Target: enolase

Target sequence: MSTLPRRFEILLVPEHVEDRGGAAVEDSAVRTAVVETTGERGASGYPRYAGHGIVADVDPETRTVEALLVDGSELDYGLTALVRDWEPG

Starting binder sequence: GIYETIAYLKNKKTGKAEELAKFEVAASSFYEAAELSLEVVISILEERGKRVRLLSFEPHEQPPNSKKSNYALADLEVDGEIFRLYMFFRRIN

Structure prediction before any mutation:
Amino acid sequence: MSTLPRRFEILLVPEHVEDRGGAAVEDSAVRTAVVETTGERGASGYPRYAGHGIVADVDPETRTVEALLVDGSELDYGLTALVRDWEPG
Amino acid sequence: GIYETIAYLKNKKTGKAEELAKFEVAASSFYEAAELSLEVVISILEERGKRVRLLSFEPHEQPPNSKKSNYALADLEVDGEIFRLYMFFRRIN
């Protein structure tokens, strides 16, 4: 039985860097936030995480964002959301 | 046509980024829209009392069948600090 992560880091990055390496992604991020599990699933069927104005349904196995709100709205065009594991220390 | 532009400005030293503006420009091509949008961004910063110098400007048009947005990158010196400008475009007319 796997335990769902309590936290993820969400990065909002330009679409053109989506497929590049981690340093390029981090250098290009226009917003970064740590989100915490809400303990519920979104309408997407995936676990919902929230924090800092971001609400994200995340597939924890693939580390993909399946639904997203940023400050209550859809993500701006030209941006995409990426998920990273969050582990302090 | 009419292009919507979303502009983000990221401080290259601190890594902090903010949405600077959303606006529309009337242009006959993406490249014209990118140039006009850059002028709008510089004007916004100058109205806020900033001294701005353009260091580089790179518009990037996506292939016709791409689902990704056209974008443009610029490096700006703003009151002596270096920022990366990201502009994303959508034709709405």

All structures and effects on binding described here were computed, and none was measured.

## Variant 1: K22Y

K22, in the binder's second strand, formed a salt bridge with target D76. Binding after K22Y was predicted to be much weaker than for the starting design, which was retained. The variant could not be placed reliably on the target, so its contacts were unknown. Removing a positive charge beside the acidic D76 was a plausible cause.

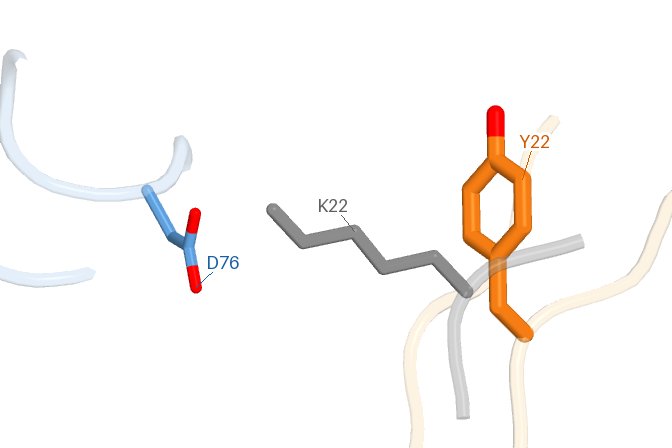
Binder substitution K22Y and target D76, with the old side chain in gray, the new one in orange and the target residue in blue. Only one of the repeated predictions is pictured each time, with dashes for its possible hydrogen bonds; the text goes by what most predictions agree on, which may be fewer bonds.

## Variant 2: L73E

L73, in the binder's fourth strand, only grazed target H16. The L73E binder was modelled as likely tighter than the starting design and became the best design so far. E73 hydrogen-bonded to H16, and binder Y86 gained a hydrogen bond to target S28. A carboxylate probably offered the histidine ring the polar partner that leucine could not.

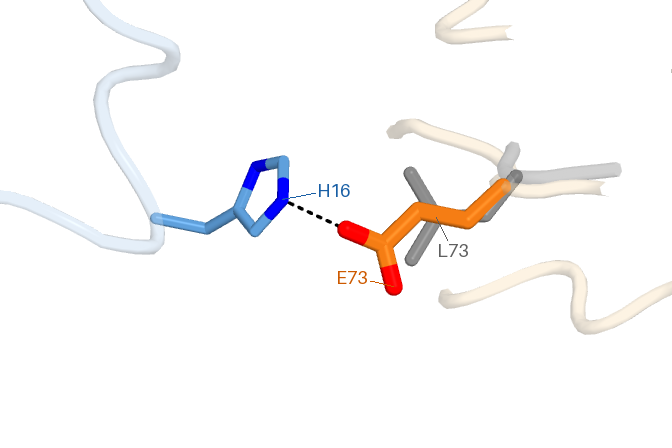
Binder substitution L73E beside target H16.

## Variant 3: F88D

F88, in the binder's fifth strand, lay against target P14, Y77, G78 and L79. The prediction classed F88D as strongly affinity-reducing relative to the L73E design, and it was discarded.

D88 still met Y77 and G78 but no longer reached P14 or L79. Binder S69 gained a hydrogen bond to target E15, whereas binder K10 lost its packing on target A29, and both hydrogen bonds acquired with L73E disappeared. A short, charged side chain was probably a poor cover for this largely nonpolar patch.

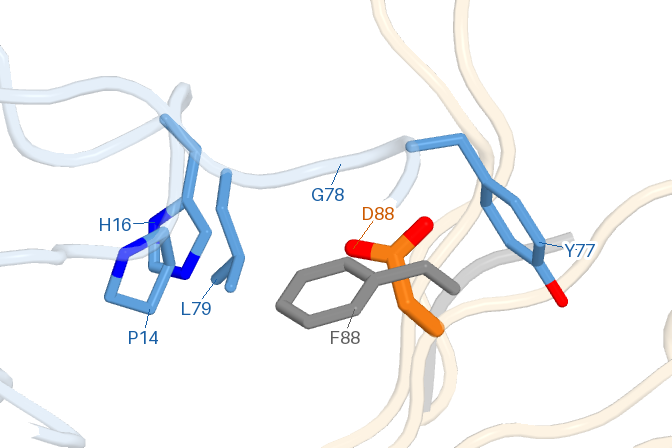
Binder substitution F88D with target P14, H16, Y77, G78 and L79.

## Variant 4: F89H

The next binder residue, F89, made only marginal contact with target Y77. With F89H, predicted affinity stayed near that of the best design so far, and the substitution was not adopted. H89 was equally peripheral, suggesting that this side chain contributed little to the interface.

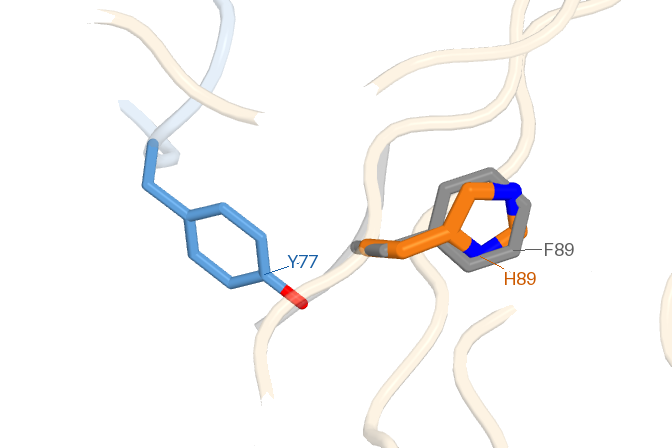
Binder substitution F89H near target Y77.

## Variant 5: I6Y

I6, in the binder's first strand, rested on target D76 and Y77. The computed effect of I6Y was highly unfavorable for binding, so isoleucine was kept.

Y6 preserved those contacts and also reached target L79. However, binder Y8 lost its hydrogen bond to D76, and binder K10 and Y86 lost their packing against target A29 and V30, respectively. The larger ring may have displaced its neighbors, costing more than the added contact returned.

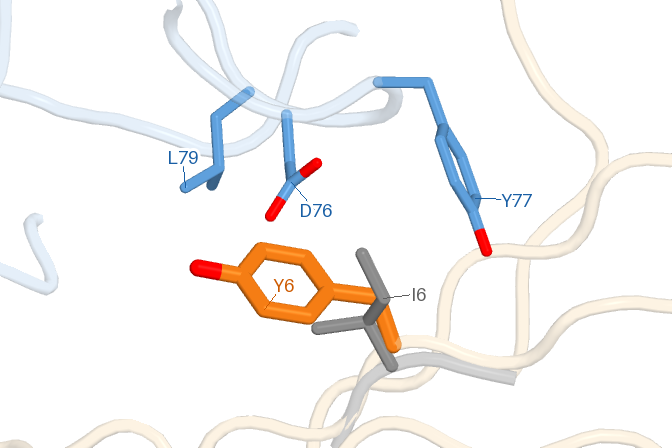
Binder substitution I6Y with target D76, Y77 and L79.

## Variant 6: Y71H

Y71, in the binder's fourth strand, leaned against target H16. Binding after Y71H was predicted to be weaker, and the best design so far was unchanged. H71 still touched H16 and added a hydrogen bond to it, but the bond between binder Y86 and target S28 was lost. The new bond apparently did not compensate for that loss or for the smaller ring.

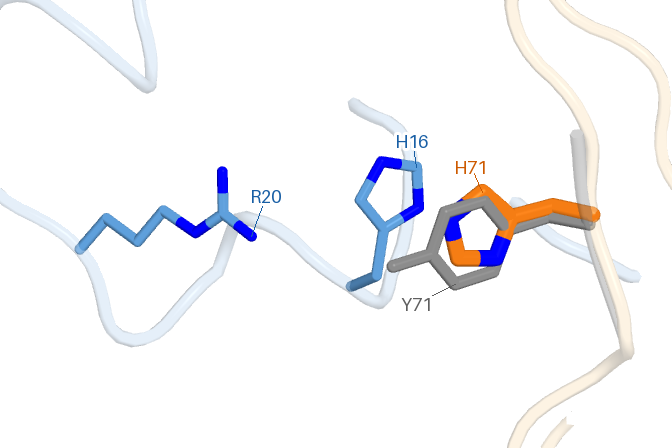
Binder substitution Y71H with target H16 and R20.

## Variant 7: S69V

S69, in a binder loop, hydrogen-bonded through its backbone to target E15 and also bonded to the backbone of target G78. The S69V binder was expected to be tighter than the best design so far, and the substitution was carried forward with L73E.

V69 kept the backbone bond to E15 and exchanged the bond to G78 for packing against target Y77. Nonpolar contact with that aromatic residue was probably worth more than the serine's hydrogen bond, for which water can compete.

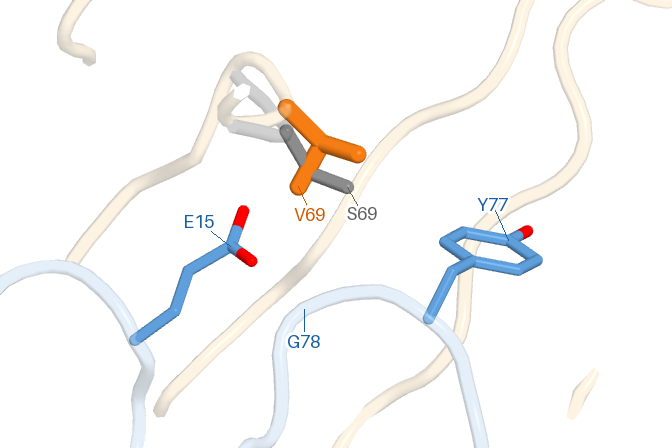
Binder substitution S69V with target E15, Y77 and G78.

## Variant 8: V69Q

The newly introduced binder V69, which bonded to target E15 and touched target Y77, was next replaced by glutamine. V69Q was predicted to be affinity-reducing relative to L73E/S69V, so valine stayed. Q69 made the same contacts, which therefore did not explain the difference. A compact, nonpolar side chain may suit this site better than a flexible, polar one.

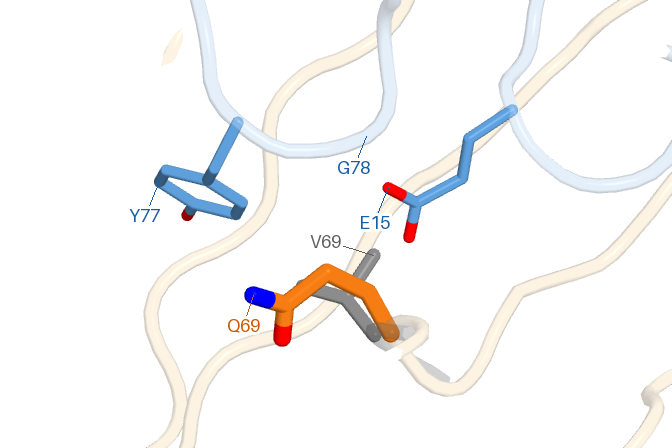
Binder substitution V69Q with target E15, Y77 and G78.

## Variant 9: S56E

S56, in the binder's third strand, had no persistent contact with the target. Computed affinity was essentially maintained with S56E, which was not carried forward. E56 also found no steady partner, so the added charge was presumably too far from the target to matter.

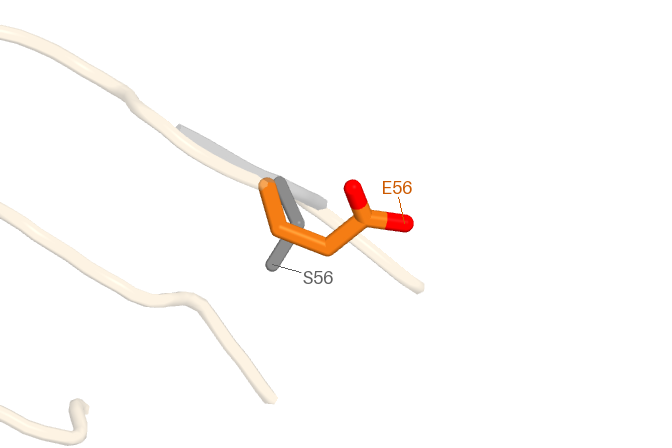
Binder substitution S56E, with no target residue close enough to be drawn.

## Variant 10: F89W

Binder F89, which only brushed target Y77, was replaced by tryptophan. The modelled effect was roughly neutral for binding, and phenylalanine was retained. W89 made similarly faint contact, while binder K68 lost its hydrogen bond to the backbone of target E15 at no evident cost. Together with F89H, this suggested that ring size mattered little at position 89.

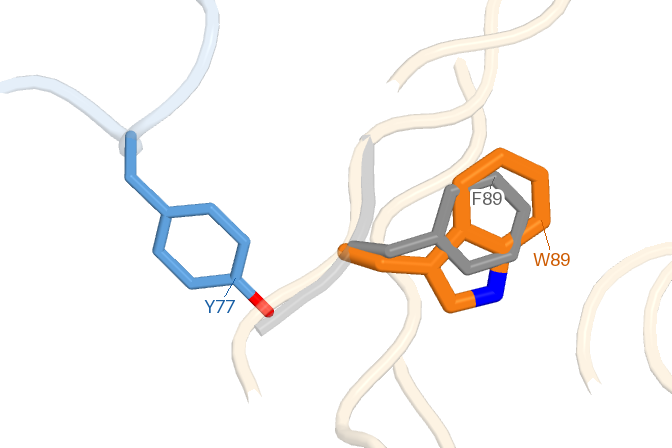
Binder substitution F89W near target Y77.

## Variant 11: I6E

Binder I6, seated against target D76 and Y77, was changed to glutamate. Binding after I6E was predicted to be far weaker than for the best design so far, and the variant was dropped.

No dependable model of the complex emerged. Glutamate would have put a negative charge next to D76 while removing nonpolar surface from Y77. Considered alongside I6Y, the result suggested that both size and hydrophobicity mattered here.

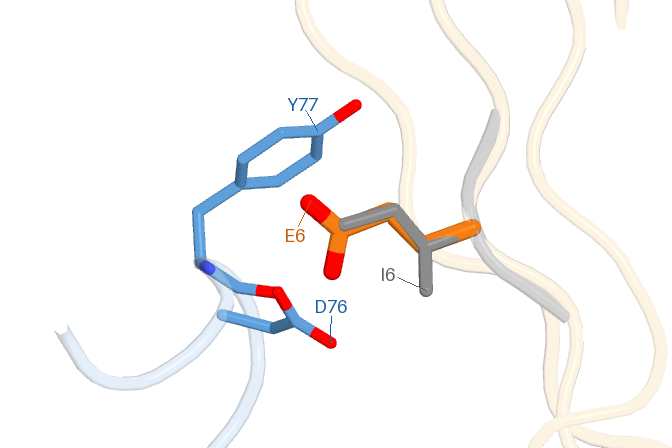
Binder substitution I6E, overlaid on the earlier design's pose, with target D76 and Y77.

## Variant 12: K10V

K10, in the binder's first strand, hydrogen-bonded to the backbone of target E26, D27 and A29 and also lay against A29. The K10V binder was predicted to be much looser than the best design so far and was set aside.

Its position on the target was too uncertain for contacts to be assigned. Lysine can extend an ammonium group to backbone carbonyls at the end of a helix, as it appeared to do here. Valine has neither the reach nor the side-chain donor, which probably accounted for the decline.

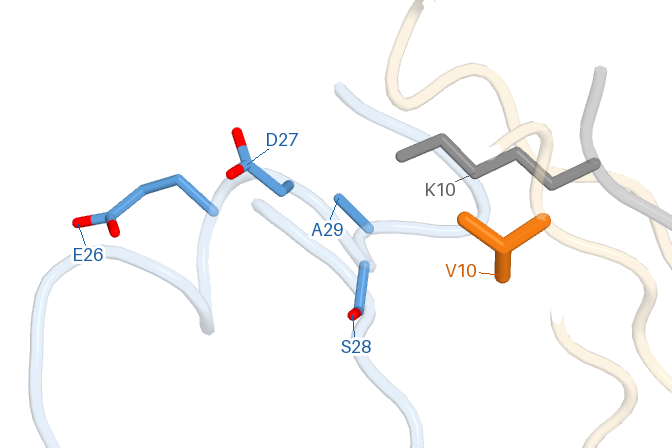
Binder substitution K10V with target E26, D27, S28 and A29.

## Variant 13: E19K

E19, in the binder's second strand, held a negative charge close to that of target D76. The prediction classed E19K as affinity-enhancing, making E19K/S69V/L73E the best design so far.

K19 formed a salt bridge with D76, while binder K22 gave up its own. Because one bridge replaced another, the benefit may have come mainly from relieving repulsion and making the surroundings of D76 more positive.

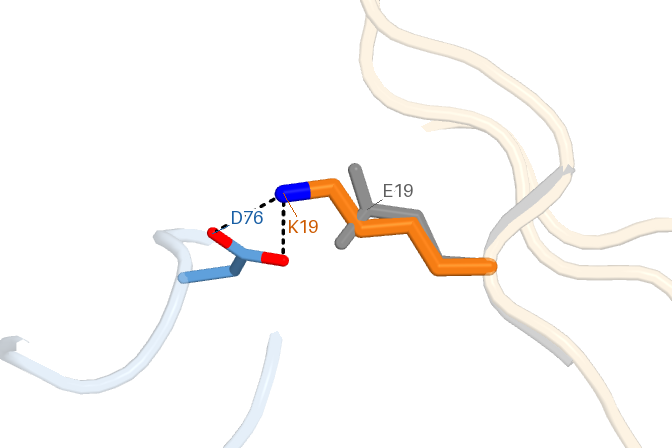
Binder substitution E19K beside target D76.

## Variant 14: F88Q

Binder F88, which covered target P14, Y77, G78 and L79, was replaced by glutamine. Predicted affinity for the target worsened sharply, and phenylalanine was kept.

Q88 touched Y77 and G78 and hydrogen-bonded to the Y77 backbone, but lost P14 and L79. Binder V69 gained contact with G78. Binder E4 and K10 no longer packed against target Y77 and A29, respectively, and binder K68 lost its bond to the target E15 backbone. Since neutral glutamine and charged aspartate both fared badly, the missing aromatic surface was the likely common cause.

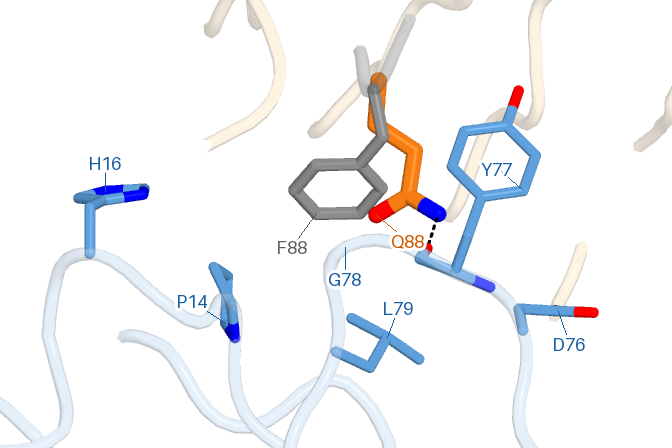
Binder substitution F88Q with target P14, H16, D76, Y77, G78 and L79.

## Variant 15: A17L

A17, in the binder's second strand, sat against target V30. A17L was computed to be strongly unfavorable for binding and was not retained.

L17 still touched V30, but binder Y8 lost its contact with that residue, and its hydrogen bond to target D76 moved to the D76 backbone. Binder K10 gained contact with V30, binder K22 regained its bridge to D76, and binder E4 lost its packing on target Y77. These shifts suggested that leucine crowded a space suited to alanine.

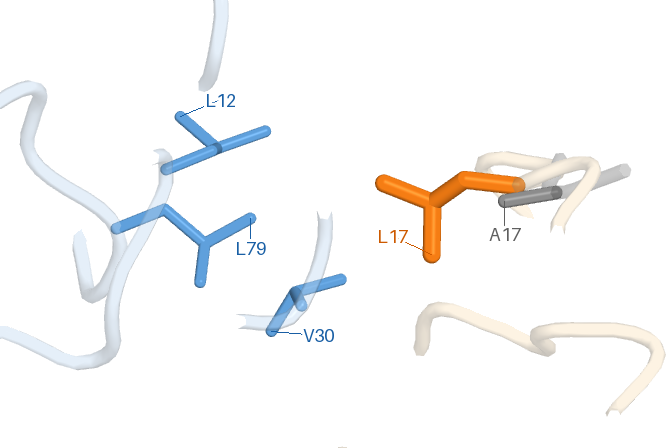
Binder substitution A17L, with the old binder overlaid on the new pose, beside target L12, V30 and L79.

## Variant 16: R90P

R90, in the binder's fifth strand, lay alongside target Y77. Binding after R90P was predicted to be weaker than for the best design so far, so arginine remained. P90 still touched Y77, but binder E4 lost its hydrogen bonds and packing with that residue. Proline restricts the backbone and lacks an amide hydrogen, so it may have distorted the sheet that positioned E4.

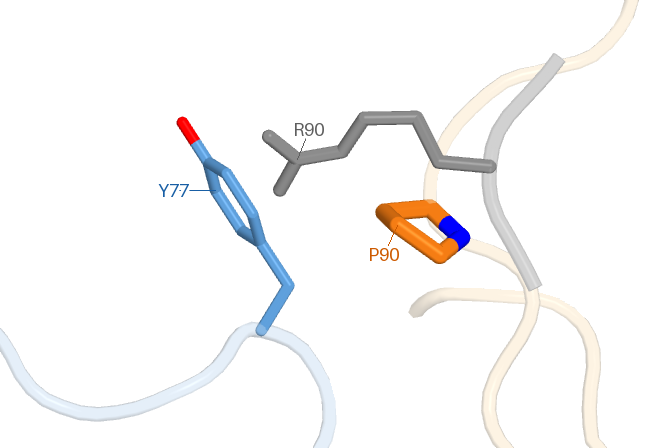
Binder substitution R90P beside target Y77.

## Variant 17: K19Y

Binder K19, which formed a salt bridge with target D76, was changed to tyrosine. The K19Y binder was modelled as likely looser than the best design so far, and lysine was kept. Y19 scarcely reached D76. Lysine thus outperformed both an acidic and a neutral residue, suggesting that its positive charge helped beyond simply removing repulsion.

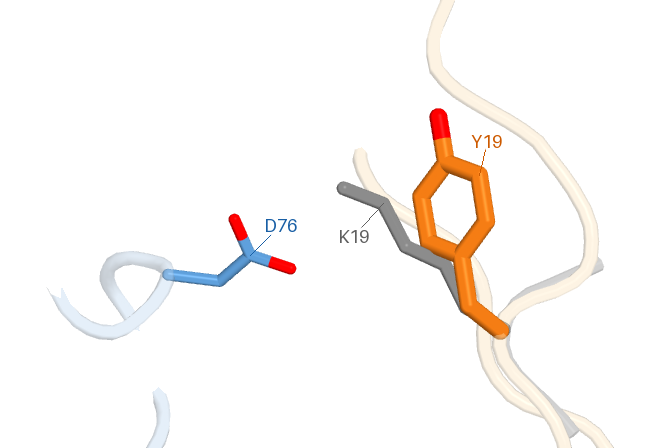
Binder substitution K19Y near target D76.

## Final design

The best design overall was E19K/S69V/L73E. It was predicted to bind far better than the starting design, and its interface was modelled with confidence.

Final binder sequence: GIYETIAYLKNKKTGKAEKLAKFEVAASSFYEAAELSLEVVISILEERGKRVRLLSFEPHEQPPNSKKVNYAEADLEVDGEIFRLYMFFRRIN

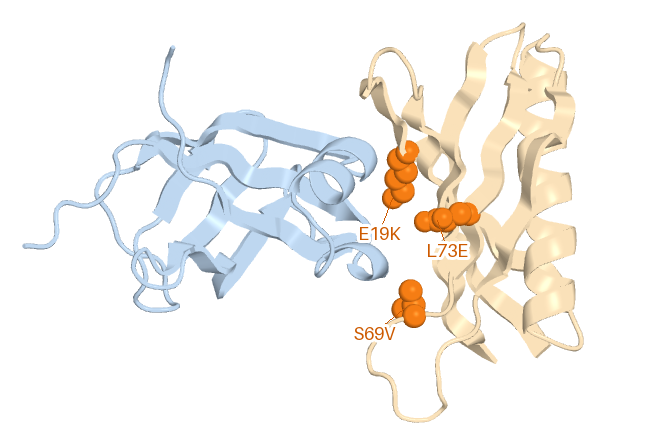
The final complex, with the target in pale blue, the binder in pale orange and the side chains that differ from the start as orange spheres.

## What the predictions favored

The predictions favored closely fitted nonpolar side chains over target P14, V30 and Y77 to L79. On the binder, this meant an aromatic ring at 88, isoleucine at 6, compact valine at 69 and small alanine at 17. Binder E4, Y8, K68 and Y86 also contributed to the interface, although their preferences were not tested.

Among the polar contacts, target D76 was best matched by lysines at binder positions 19 and 22, although the latter was tested only while E19 was present. The backbone of target E26, D27 and A29 called for a long hydrogen-bond donor, supplied by binder K10. Target H16 was best served by glutamate at binder position 73 and tyrosine at 71.

The predictions disfavored acidic binder residues near target D76, smaller polar residues at binder position 88, added bulk at 6 or 17, glutamine at 69 and proline at 90. Substitutions at binder positions 56 and 89 made little difference. A new local contact did not ensure better predicted binding, as I6Y, Y71H and F88Q each gained one while other parts of the interface came loose.